Q: The target is the ATP pyrophosphatase domain of GMP synthase from Bacillus thuringiensis subsp. konkukian: WNMENFIEVELEKIRETVGDKKVLCALSGGVDSSVVAVLIHKAIGDQLTCIFVDHGLLRKGEAEGVMKTFSEGFHMNVIKVDAKERFMNKLKGVEDPEQKRKIIGNEFIYVFDDEASKLEGMDFLAQGTLYTDIVESGTATAQTIKSHHNVGGLPEDMQFKLIEPLNTLFKDEVRVLGSELGIPDEIVWR

The starting design is a 65-residue minibinder: MNLSKEERKKLKDEFFDELYDNKKYHTRKGFLKLLAIFAKKYGLTKKEAFKVFIINYIVFFIYLR

Where does it sit?

A: Its first helix lies along the target helix spanning Glu98 to Asp113. Its third covers target Phe108, Phe112, Leu125 and Gln127, and its second reaches Ile134 and Leu154. All structures here are computed, and every verdict on binding comes from a prediction about the interface, not a measurement.

Q: What do the binder replacements R28L, I62T and R65K do together?

A: Arg28, in helix 2, forms a salt bridge with target Glu164. Ile62, in helix 3, touches target Gln127, and terminal Arg65 pairs with target Asp32 and Asp133. The variant ranks about level, so the start remains the parent sequence. Leu28 trades its bridge for contact with target His148, Thr62 hydrogen-bonds to Gln127, and Lys65 keeps the charge pairs. Gains and losses may cancel.

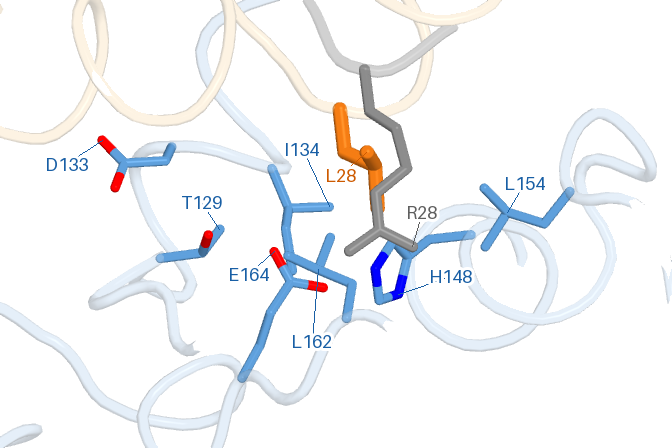
R28L near target Ile134, His148 and Glu164, with the old side chain gray, the new one orange and target residues blue. In every panel, a dashed line is a polar contact in that particular model; the text counts only contacts that most of the models share.

Q: What about Y20W, I58W and Y63I?

A: Tyr20, in helix 1, hydrogen-bonds to target Glu98 and Arg101. In helix 3, Ile58 touches target Phe112 and Leu125, and Tyr63 meets target Ser28 and Phe108. The calculation disfavors this set. Trp20 loses the Arg101 bond, Ile63 leaves Ser28, and Trp58 reaches target Leu24 through Ala26. The binder shifts, perhaps to accommodate the added bulk.

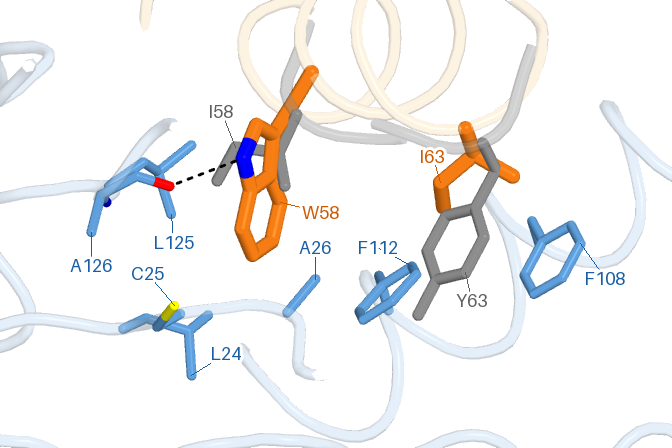
I58W and Y63I with target Ala26, Phe108, Phe112 and Leu125.

Q: And I54L?

A: Ile54, in helix 3, rests on target Leu125. The replacement is predicted to be harmless, but offers no gain and is not kept. Leucine makes the same contact, so either hydrophobic shape seems to fit.

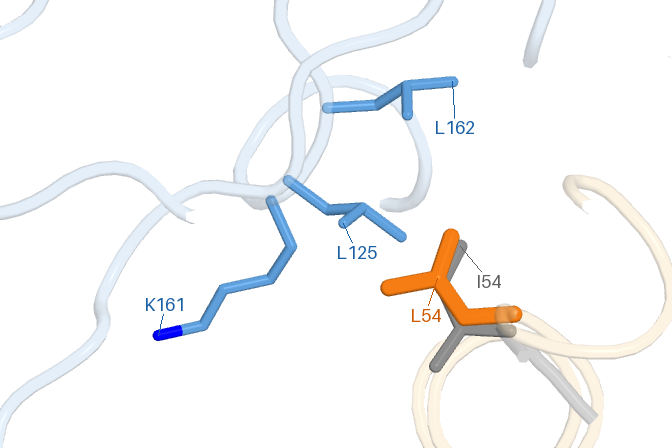
I54L beside target Leu125, Lys161 and Leu162.

Q: How does L32I fare?

A: Leu32, in helix 2, lies against target Leu154 and Met158. The ranking hardly moves, and the parent sequence stands. Isoleucine touches target Gly153, Leu154 and Pro155, apparently an even trade along this loop.

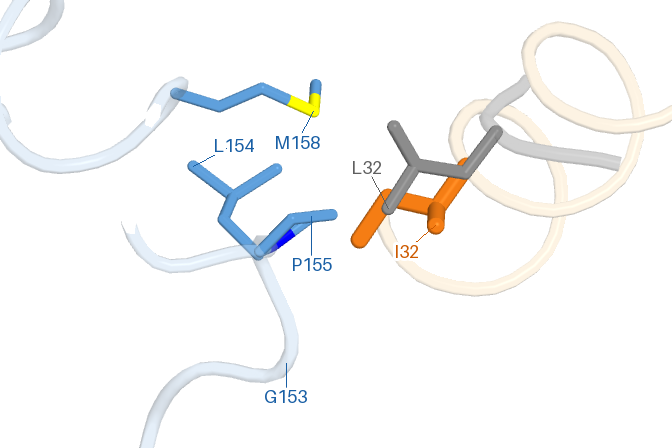
L32I with target Gly153, Leu154, Pro155 and Met158.

Q: What happens with F16W?

A: Phe16, in helix 1, sits against target Lys102, Gly105, Asn106 and Ile109. Tryptophan is predicted to strengthen binding greatly and enters the parent sequence. It keeps those contacts and adds a hydrogen bond to the Lys102 backbone. Glycine probably leaves room for the broader ring, whose NH supplies a donor that phenylalanine lacks.

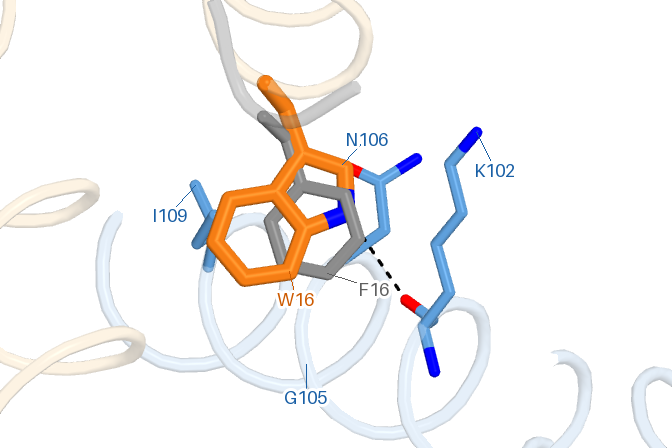
F16W against target Lys102, Gly105, Asn106 and Ile109.

Q: And K9R?

A: Lys9, in helix 1, leans on target Tyr110. This variant ranks higher and is carried forward. Arginine retains that contact and gains a salt bridge with target Asp114, plausibly through its longer reach.

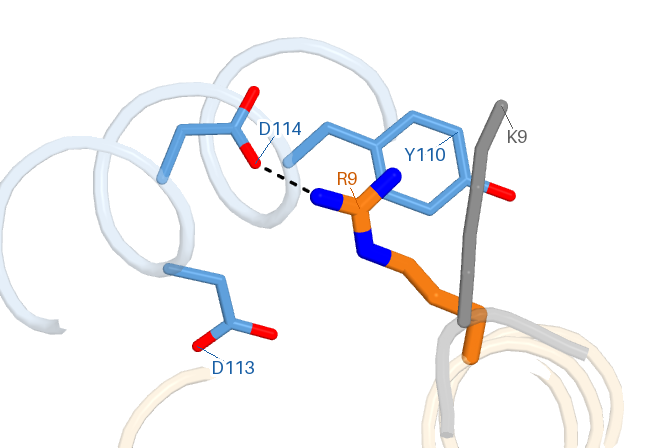
K9R near target Tyr110, Asp113 and Asp114.

Q: What comes of K29E, I55F and I62T?

A: Lys29, in helix 2, only grazes target Ser137 and Thr139. In helix 3, Ile55 touches target Ile109 and Phe112, and Ile62 meets target Gln127 and Thr129. The set is predicted to stabilize the complex substantially, and all three join the parent sequence. Glu29 makes a backbone-to-backbone hydrogen bond with target Ile134, Phe55 spreads over target Phe112, Asp113, Ala116 and Leu125, and Thr62 hydrogen-bonds to Gln127. Fuller packing and polar pairing may both help, but this variant cannot separate them.

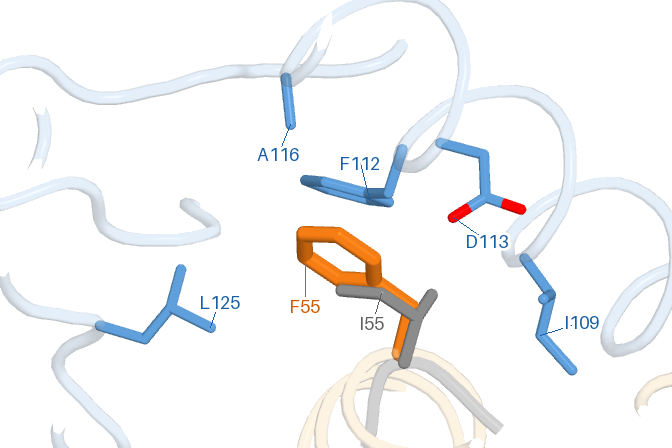
I55F among target Ile109, Phe112, Asp113, Ala116 and Leu125.

Q: How about R9F, Y20K and Y63T?

A: Arg9 now touches just target Tyr110, Tyr20 hydrogen-bonds to target Glu98, and Tyr63 contacts target Ser28, Phe108 and Phe112. The variant ranks far lower. Phe9 stays on Tyr110, Lys20 forms a salt bridge with Glu98 but leaves target Arg101, and Thr63 retains only Phe108. Losing the tyrosine rings may cost packing, though no single replacement can be blamed.

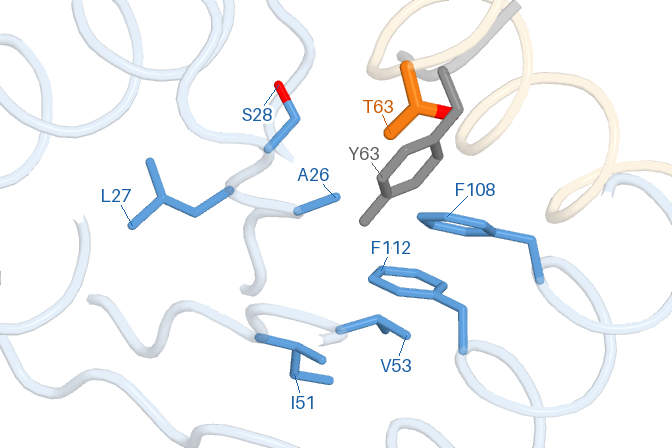
Y63T with target Ser28, Phe108 and Phe112.

Q: What does T62L do alone?

A: Thr62 hydrogen-bonds to target Gln127. Leucine is predicted to weaken binding, so threonine stays. The new side chain reaches target Ala26 and Phe112 but cannot make that bond, suggesting that a small polar group suits this spot better than extra hydrophobic surface.

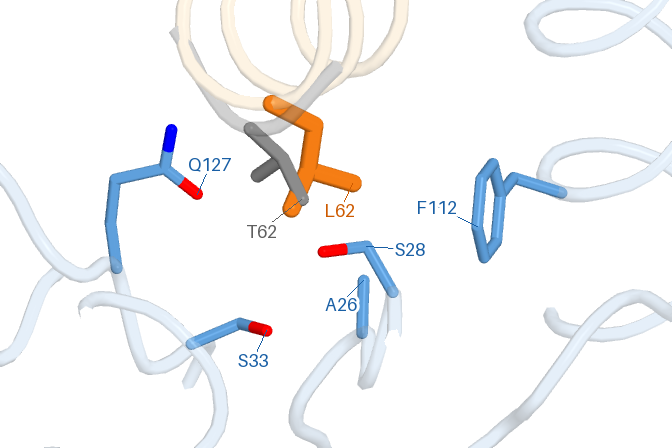
T62L near target Ala26, Phe112 and Gln127.

Q: And F50Y?

A: Phe50, in helix 3, lies on target Leu154 and Met158. The calculation has no real preference, so phenylalanine remains. Tyrosine keeps both contacts and hydrogen-bonds to the backbone of target Phe160, which may only repay the cost of taking its hydroxyl out of water.

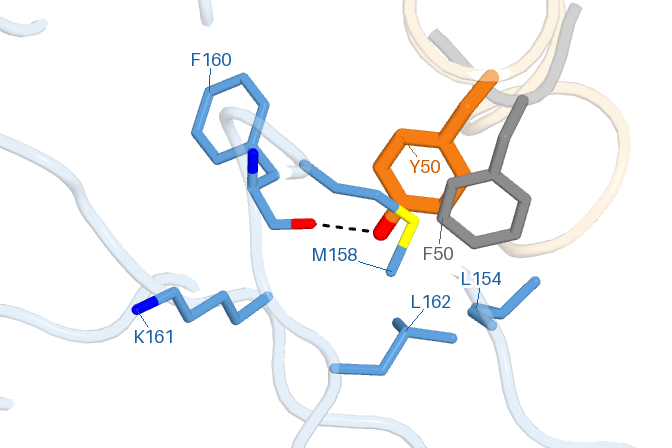
F50Y beside target Leu154, Met158 and Phe160.

Q: What follows from W16Q, K47N and I58S?

A: Trp16 bonds to the target Lys102 backbone and covers the adjoining helix surface. Lys47, in helix 3, brushes target Asp157, and Ile58 rests on target Leu125 and Gln127. The combination is predicted to be harmful. The binder repositions, with Gln16 touching only target Ile109, Asn47 still marginal, and Ser58 hydrogen-bonding to Gln127. Lost hydrophobic bulk at binder positions 16 and 58 is a plausible cause.

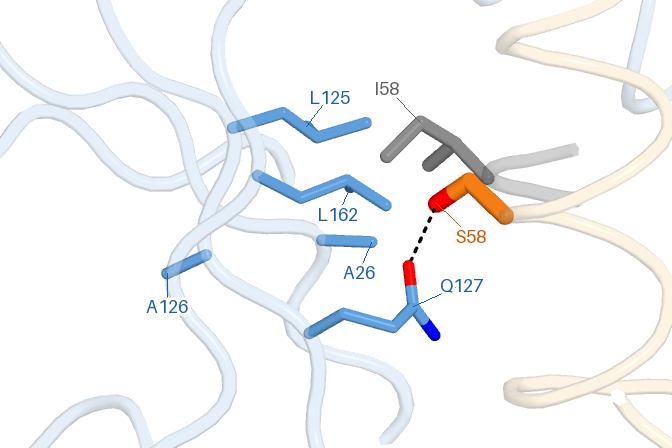
I58S with target Ala26, Leu125 and Gln127.

Q: What about D13L?

A: Asp13, in helix 1, hydrogen-bonds to target Asn106 and Tyr110. The variant ranks alongside the parent sequence and is not adopted. Leucine simply rests against Asn106, so those bonds seem dispensable or replaceable by packing.

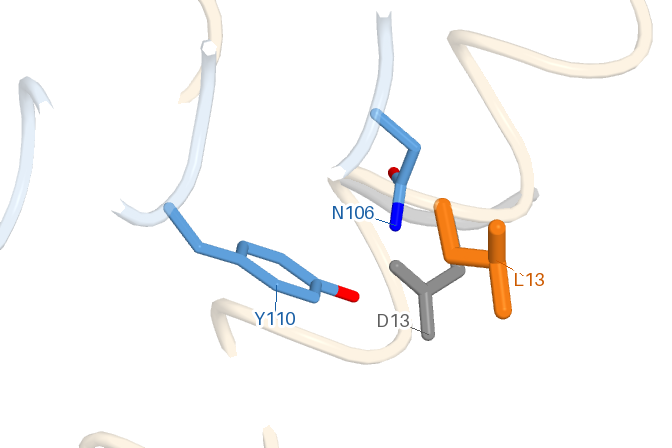
D13L beside target Asn106 and Tyr110.

Q: What does the reversal F55I show?

A: Phe55 spans target Phe112, Asp113, Ala116 and Leu125. Reverting is predicted to be harmless, though the parent sequence keeps phenylalanine. Isoleucine touches only target Ile109. The earlier large gain therefore probably owes more to K29E, I62T or both than to the ring.

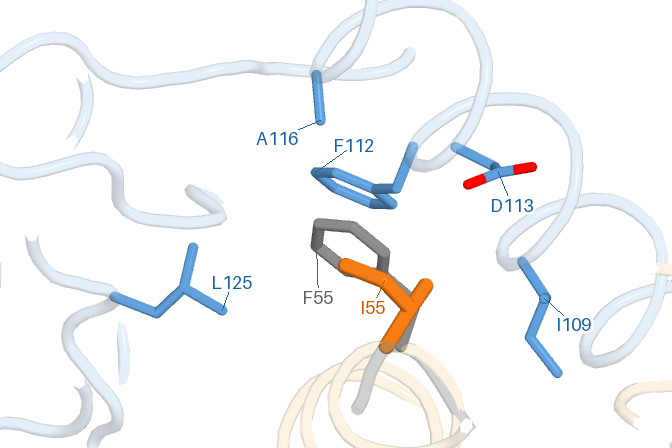
F55I among target Ile109, Phe112, Ala116 and Leu125.

Q: And W16F, R28L and F55I together?

A: Trp16 bonds to the target Lys102 backbone, Arg28 pairs with target Glu164, and Phe55 covers the patch around target Phe112. The calculation strongly disfavors this variant. Phe16 loses the hydrogen bond, Leu28 loses the salt bridge, and Ile55 no longer reaches target Ala116 or Leu125. Given the single replacements, position 16 is the likeliest cause, although the others may contribute.

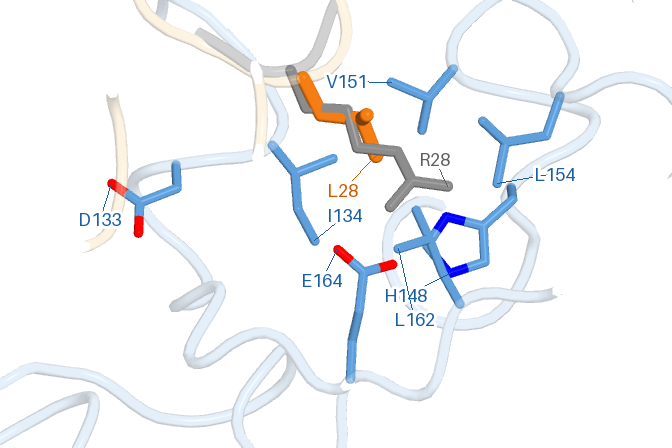
R28L near target Asp133, Ile134 and Glu164.

Q: Which design ranks highest overall?

A: The one carrying K9R, F16W, K29E, I55F and I62T, which ranks far above the start and has a confidently predicted interface: MNLSKEERRKLKDEFWDELYDNKKYHTREGFLKLLAIFAKKYGLTKKEAFKVFIFNYIVFFTYLR

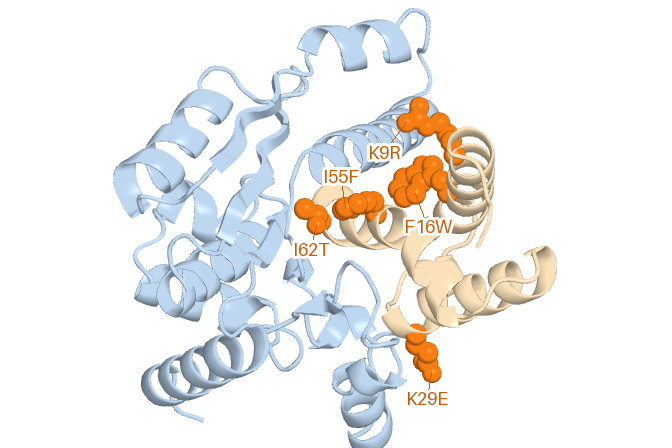
The final complex, with the target pale blue, the binder pale orange and side chains that differ from the start as orange spheres.

Q: What does this target want from a binder?

A: The predictions most clearly favor tryptophan at binder position 16, lying over target Gly105 and bonding to the Lys102 backbone. They prefer threonine to leucine at 62, facing target Gln127, and arginine to lysine at 9, although its salt bridge does not persist in the final model. Glutamate at 29 is favored only as part of a group.

Combined replacements suggest keeping the binder's Tyr20 and Tyr63, and a medium-sized hydrophobic residue at 58. Binder positions 13, 32, 50, 54 and 55 tolerate the alternatives tried. The predictions argue against giving up the hydrogen bonds at 16 and 62 and, less certainly, against shrinking the aromatic side chains at 20 and 63 or making 58 very bulky or small and polar.